Mutations in a helical minibinder against an actinomycete oxidase-like domain

The target was a protein from Actinomycetota containing a putative pyridoxamine 5'-phosphate oxidase domain, and the sequence used may represent only one domain of it.

Target sequence: MRRALRGWPQVGIWDQMFALLTVDAEGFPHVCLLSRAELEAGVSEIRAVIASPTTSANLKRSRRATLMVIDPAAAWYCKLEVLGLRVRDGEPLGAKFQVASVKRDSVDVALKPARFLPTAALTRAEDWRRSERLLAALDEAAS

The starting binder had 64 residues: HKNLTPKERERMEKKVEYLLMRSSDALQDARIEKATNGPTPENDREIDRLEKIIDILVRELMDL

A model of the two together, with the target as the first chain:
């Protein structure tokens, strides 16, 4: 588990914003922002907790997403294919993805990425404790 | 932290938030330094130290 977090490029700081891009029923891109607490990564696998109803519907329909991760060294674009979904009434969607490809985009200058403010309000609004439990359950159930 | 009064909890939250903000800013600066000038053993140790401090502070914040 700890190795999985370290094995993925720069999914490691608690104020980092992760953009998950999906395609809605009308063909438009949809973006939701995830925190580090809602993600866990392995060598070629990403697990996520999705609270957005639109993103959840898009993943059930098209089963593909792109994760954008920006850190000071580069932007990373990870194309994802759904391996499994964990659906439970009253809970956010659990999603397990195969990483299909990774593109590193660099302009040879350091980036200054946008960040969340790391407040108690953020931890409660994003329900970080529940996200940790769901990620653990997803590791067990979706394999 | 469950036995704190509401006022004591608010004070502790603000303290932890302040420390977390400062530590997160320092980590971003150290990561920018690494991206700009390449790795050094000293800066990599500072990044490691800050990541550990931030993990502790986040856990404290979640427990409040």
């Amino acid at each position: 588990m700890r190795r999985a977090l370290r094995g993925w490029p720069q999914v490691g700081i608690w104020d980092q914003m992760f953009a998950l891009l999906t395609v809605d029923a009308e063909g438009f891109p949809h973006v939701c922002l995830l925190s580090r607490a809602e993600l866990e990564a392995g060598v070629s696998e990403i697990r996520a907790v999705i609270a957005s109803p639109t993103t959840s519907a898009n993943l059930k329909r098209s089963r593909r997403a792109t994760l954008m991760v920006i850190d000071p060294a580069a932007a990373w674009y990870c194309k994802l294919e759904v391996l499994g979904l964990r659906v439970r009434d009253g809970e956010p969607l659990g999603a397990k993805f195969q990483v299909a490809s990774v593109k590193r985009d660099s302009v040879d200058v350091a980036l200054k990425p946008a960040r969340f403010l790391p407040t108690a309000a953020l931890t409660r609004a994003e329900d970080w404790r529940r996200s940790e439990r769901l990620l653990a359950a997803l590791d067990e159930a979706a394999s | 932290h469950k036995n704190l009064t509401p006022k004591e909890r608010e004070r502790m939250e603000k303290k932890v938030e302040y420390l977390l903000m400062r530590s997160s800013d320092a980590l971003q600066d150290a990561r920018i330094e690494k991206a700009t000038n390449g790795p050094t053993p000293e800066n990599d140790r500072e990044i490691d130290r800050l990541e550990k401090i931030i993990d502790i502070l986040v856990r404290e914040l979640m427990d409040l």

The site consisted largely of loops beside a helical segment. The binder's first helix ran past the target's Pro72, Arg115, Pro118 and Ala120, while its second lay against the target's Trp14, Trp128, Arg129 and Glu132. Each set of mutations was made in the working design, the best binder found up to that point. All structures and outcomes were computed, not measured in an assay.

Asp25His, Leu61Met and Met62Arg together yielded a binder predicted to grip the target less firmly than the starting design. Asp25 had formed a salt bridge with the target's Arg115, Leu61 had rested on target Thr119 and Ala120, and Met62 on target Thr123, Trp128 and Arg129. The variant could not be placed reliably. A positive charge beside the target's Arg129 may have been unfavourable, but no mutation was isolated.

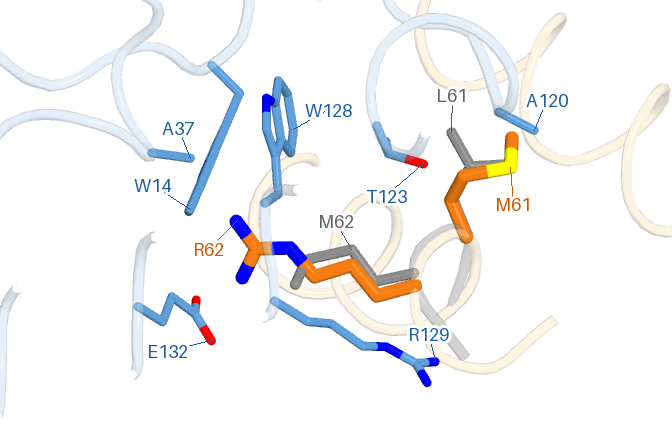
Met62Arg and Leu61Met laid onto the earlier design's pose near target Trp128 and Arg129, with old side chains gray, new ones orange and target residues blue. Only one of the repeated predictions is pictured each time, with dashes for its possible hydrogen bonds; the text follows the consensus of the predictions, so the two can differ.

With Arg31Ser, the predicted hold on the target was neither tighter nor looser. Serine gave up the arginine's hydrogen bond to the target's Gln10 but still touched target Pro72, suggesting that the bond contributed little.

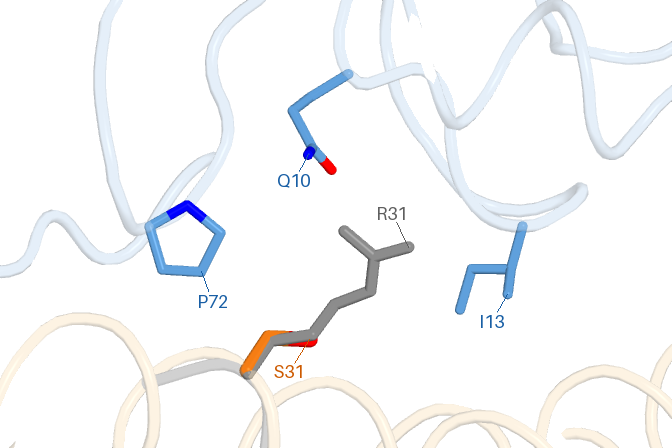
Arg31Ser beside target Gln10, Ile13 and Pro72.

Ile32Val gave a binder computed to be about equivalent to the working design. The smaller branched side chain still met the target's Pro72, and the loss of a distant backbone hydrogen bond from binder Met62 to target Arg129 had no evident cost.

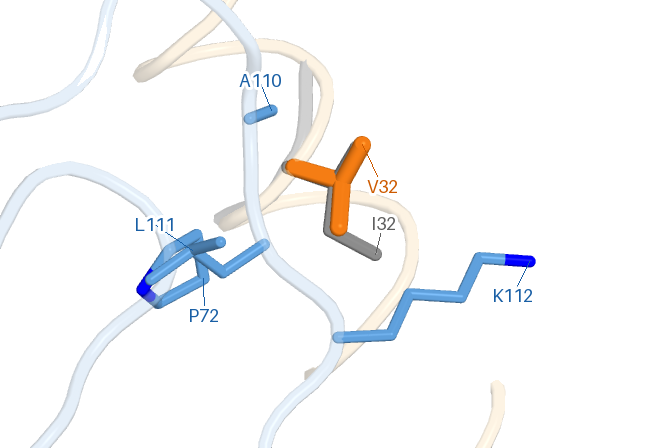
Ile32Val beside target Pro72, Ala110 and Lys112.

The Asp25Asn variant, modelled with the target, seemed no different as a binder. A hydrogen bond replaced the salt bridge to the target's Arg115, so a neutral polar partner apparently sufficed. The starting sequence remained the working design.

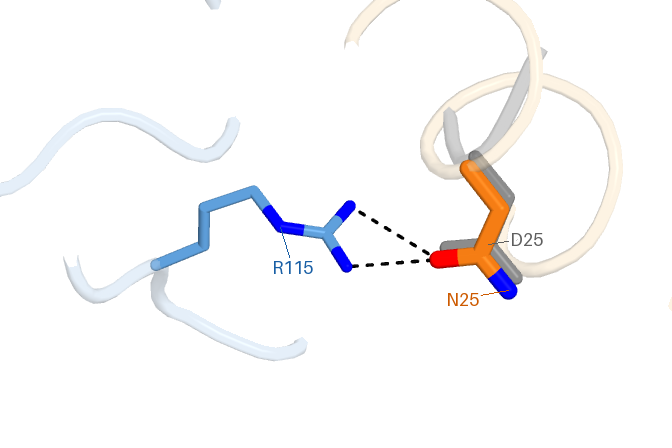
Asp25Asn beside target Arg115.

Leu20Phe boosted predicted binding and was carried forward. Leucine had touched the target's Pro118, whereas phenylalanine also reached target Trp14. Binder Met21 and Gln28 gained contacts too, although Leu61 lost one. The broad ring probably filled the space between tryptophan and proline better, both being good partners for an aromatic group.

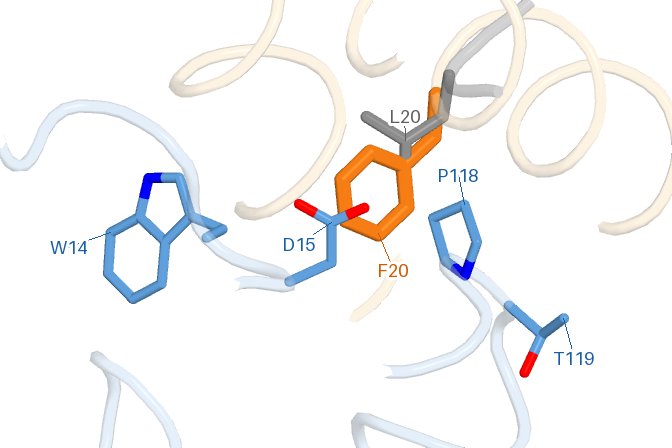
Leu20Phe among target Trp14, Asp15, Pro118 and Thr119.

The Ala35Phe design underperformed the working design in the predictions. Alanine had sat against the target's Pro72 and Ala73, and with phenylalanine no dependable complex emerged. This close approach to the loop probably left too little room for a ring.

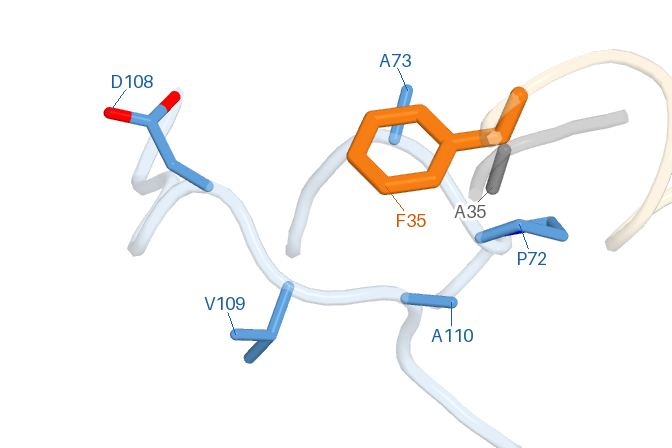
Ala35Phe near target Pro72, Ala73 and Ala110.

Glu51Val produced a binder expected to grip the target more firmly, and it became the working design. Glutamate had lain against the target's Gly12, while valine made no consistent contact, so the contacts did not explain the gain. Removing a charge from the edge of the interface may have helped.

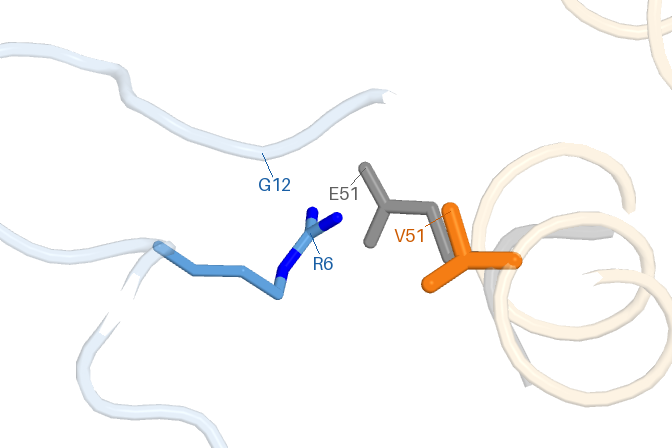
Glu51Val near target Arg6 and Gly12.

When Asp25Gln, Ile32Leu and Leu61Lys were combined, the predicted hold was far looser. The original residues had engaged the target's Arg115, its Pro72, and its Ala120 and Thr123, respectively, and the variant had no trustworthy pose. Burying lysine in place of leucine was a plausible cause, although the other mutations could have contributed.

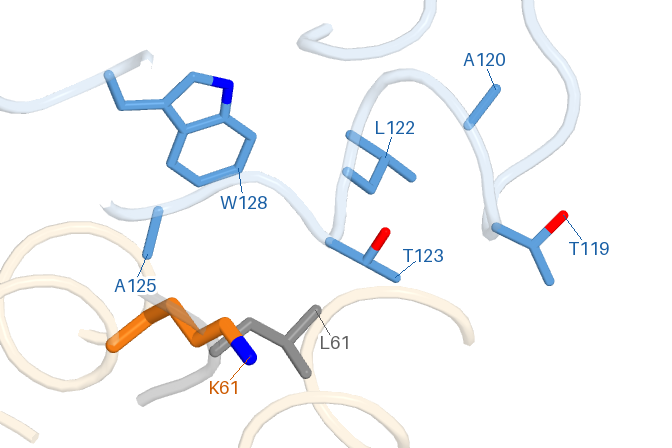
Leu61Lys among target Ala120, Thr123 and Trp128.

Glu13Ser, Met21Phe and Arg59Lys, applied together, yielded a much looser binder in the calculations. Glu13 had touched the target's Ala120 and paired with its Arg124, Met21 had met target Pro118, and Arg59 had paired with target Glu132. Serine could not preserve a salt bridge, but without a reliable structure the loss could not be assigned to it.

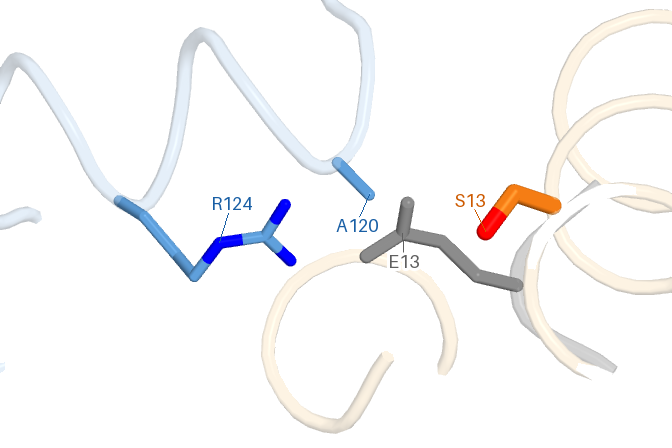
Glu13Ser beside target Ala120 and Arg124.

The variant carrying Glu17Lys, Val51Ile and Asp63Pro appeared far weaker when modelled, and its placement was uncertain. Glu17 had touched the target's Thr119 and hydrogen-bonded to the backbone of target Ala120, whereas Val51 and Asp63 had made little contact. Lysine cannot accept a hydrogen bond as glutamate does, and proline can disturb a helix, so either might have mattered.

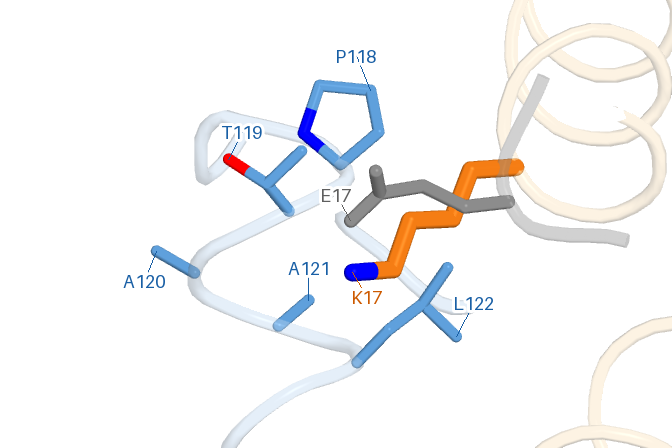
Glu17Lys near target Thr119, Ala120 and Ala121.

Leu64Tyr greatly impaired predicted binding. The terminal leucine had only grazed the target's Arg129, yet the tyrosine variant found no convincing position on the target. So marginal a contact did not account for the size of the loss.

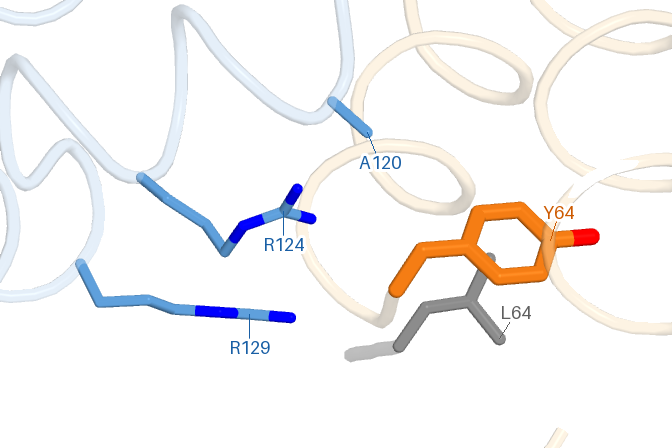
Leu64Tyr near target Ala120, Arg124 and Arg129.

Phe20Tyr was computed to perform worse than the working design. Phenylalanine had lain against the target's Trp14, Pro118 and Thr119. Tyrosine kept the proline contact but traded the others for target Leu117 and hydrogen bonds to the backbone of target Asp15 and Phe116. Binder Ser24 gained hydrogen bonds while binder Gln28 lost one. Accommodating the hydroxyl may have cost more in packing and shed water than the new bonds returned.

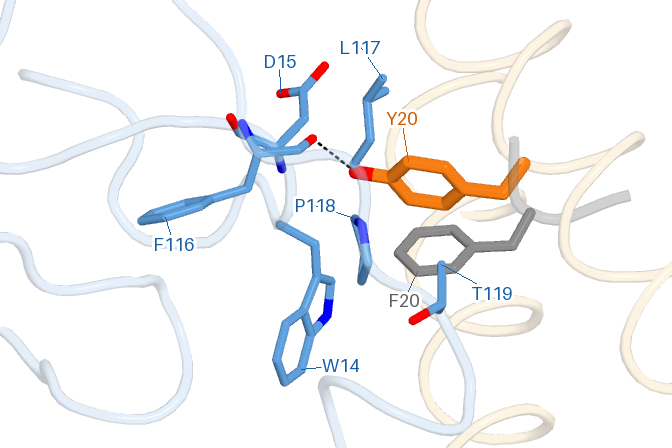
Phe20Tyr among target Trp14, Asp15, Phe116 and Pro118.

Gln28Asp gave a binder with a less firm predicted grip. Glutamine had hydrogen-bonded to the target's Arg115 and the backbone of its Pro113, but aspartate scarcely reached either. Binder Phe20 also lost contact with target Trp14 and Thr119. Despite its complementary charge, aspartate was probably too short.

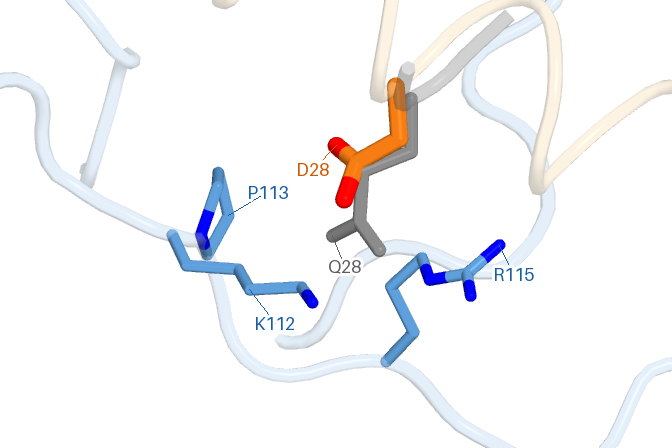
Gln28Asp beside target Lys112, Pro113 and Arg115.

With Ser24Trp, the modelled hold became far looser. Serine had fitted against the target's Pro118 near the middle of the interface, and the variant gave no credible complex. The bulky indole presumably could not fit there.

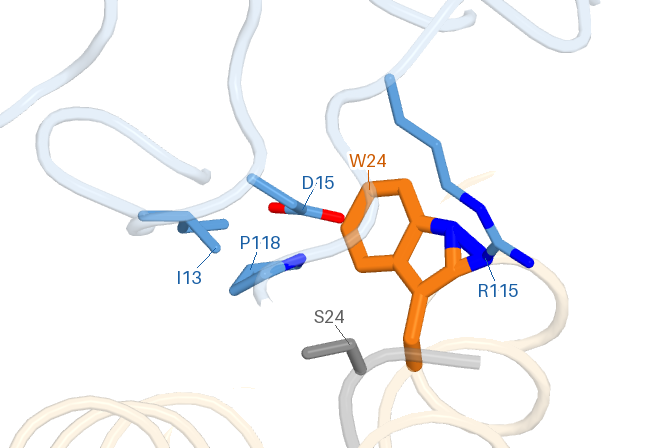
Ser24Trp among target Asp15, Arg115 and Pro118.

Ile54Leu yielded a binder predicted to be tighter, and it was retained. The side chain's contact moved from the target's Trp14 to its Asp15. Binder Phe20 gained target Asp15 and Leu117 while losing Thr119, and binder Ser24 exchanged its contact with target Pro118 for a hydrogen bond to Asp15. Leucine's different branching may have let both helices settle better against this loop.

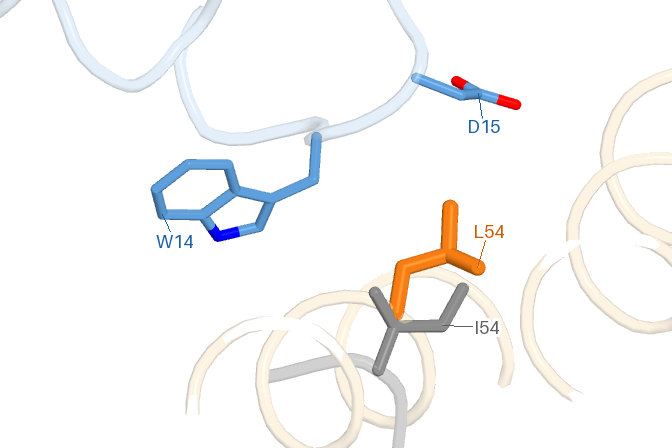
Ile54Leu beside target Trp14 and Asp15.

The design combining Met21Ala, Gln28Glu and Asp55Glu was seemingly a stronger binder when modelled, and all three were carried forward. Position 21 only brushed the target's Leu117 before and after. Glu28 lost glutamine's hydrogen bond to the backbone of target Pro113 but formed a salt bridge with target Arg115, which aspartate had not achieved. Glu55 stayed against target Trp14 without the earlier hydrogen bond. The salt bridge was a plausible source of the gain, but was not tested alone.

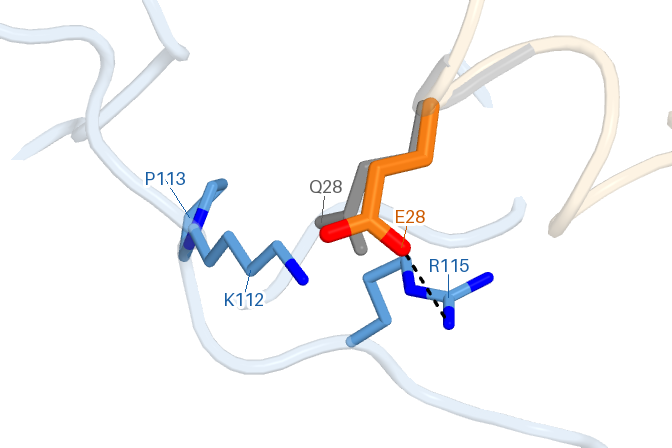
Gln28Glu beside target Lys112, Pro113 and Arg115.

Arg59His strengthened computed binding and joined the working design. Arginine had formed a salt bridge with the target's Glu132. Histidine hydrogen-bonded to that glutamate and packed against both it and target Trp14, while binder Arg31 gained a contact with target Ile13. The compact ring probably helped by adding packing while keeping a polar partner for the glutamate.

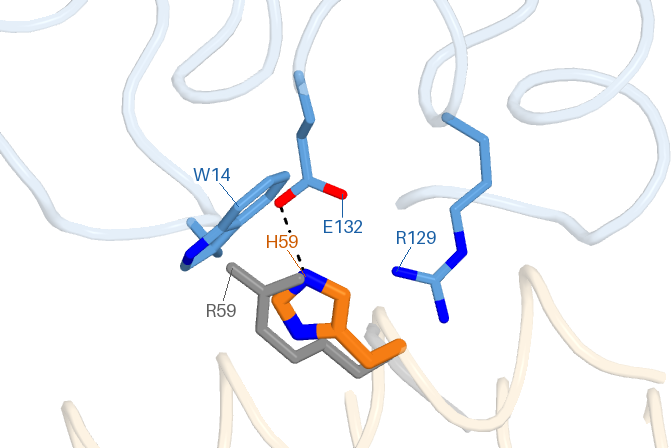
Arg59His among target Trp14, Arg129 and Glu132.

Glu17Leu, Arg31Met and Glu55Trp together fell far short of the working design in the predictions. Leu17 touched the target's Thr119, Ala120 and Thr123 but lacked the backbone hydrogen bond, Met31 kept target Pro72 but lost Ile13, and Trp55 remained on target Trp14. The binder shifted, and its Glu13, Phe20 and Ser24 lost contacts. New hydrophobic contacts apparently did not compensate, although no single mutation could be blamed.

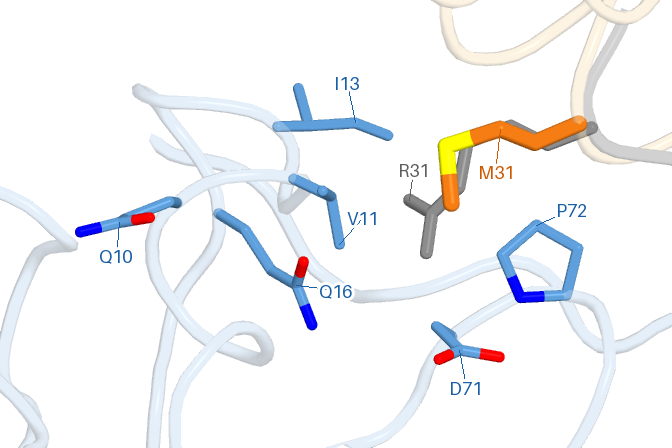
Arg31Met near target Gln10, Ile13 and Pro72.

The best design overall carried Leu20Phe, Met21Ala, Gln28Glu, Glu51Val, Ile54Leu, Asp55Glu and Arg59His. It was predicted to bind far better than the starting design, with a confidently modelled interface.

Its sequence was: HKNLTPKERERMEKKVEYLFARSSDALEDARIEKATNGPTPENDREIDRLVKILEILVHELMDL

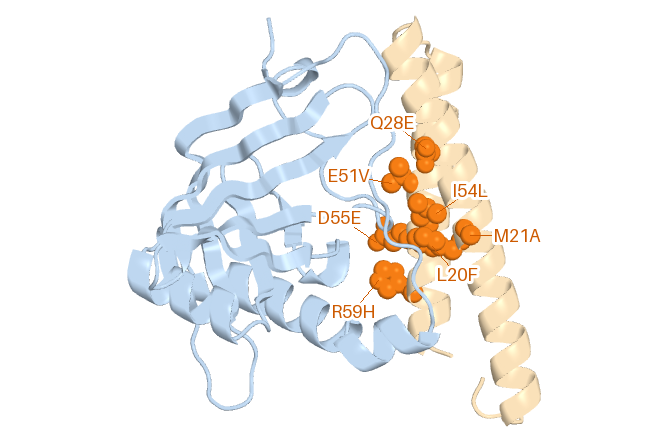
The final complex, with the target pale blue, the binder pale orange and side chains that differ from the start as orange spheres.

The predictions favoured a closely packed centre around the target's Trp14, Asp15 and Pro118. On the binder, this meant phenylalanine rather than leucine or tyrosine at position 20, leucine at 54, and histidine at 59 to link target Trp14 and Glu132. Valine was preferred to glutamate at 51. Binder Val58, Leu61 and Met62 extended the nonpolar surface from target Trp14 and Pro118 to Trp128, although their individual importance was not tested.

Around this centre, the favoured design offered acidic partners to the target's arginines: Glu13 for Arg124, Asp25 and Glu28 for Arg115, and Asp63 for Arg129. Its Glu17 bonded to the backbone of target Ala120. Binder position 28 appeared to need the reach of glutamine or glutamate, whereas asparagine at 25, serine at 31 and valine at 32 were tolerated. The predictions argued against large rings in place of the binder's small Ser24 and Ala35, against tyrosine at 64 and, less certainly because other mutations accompanied them, against positive charges at 17, 61 and 62.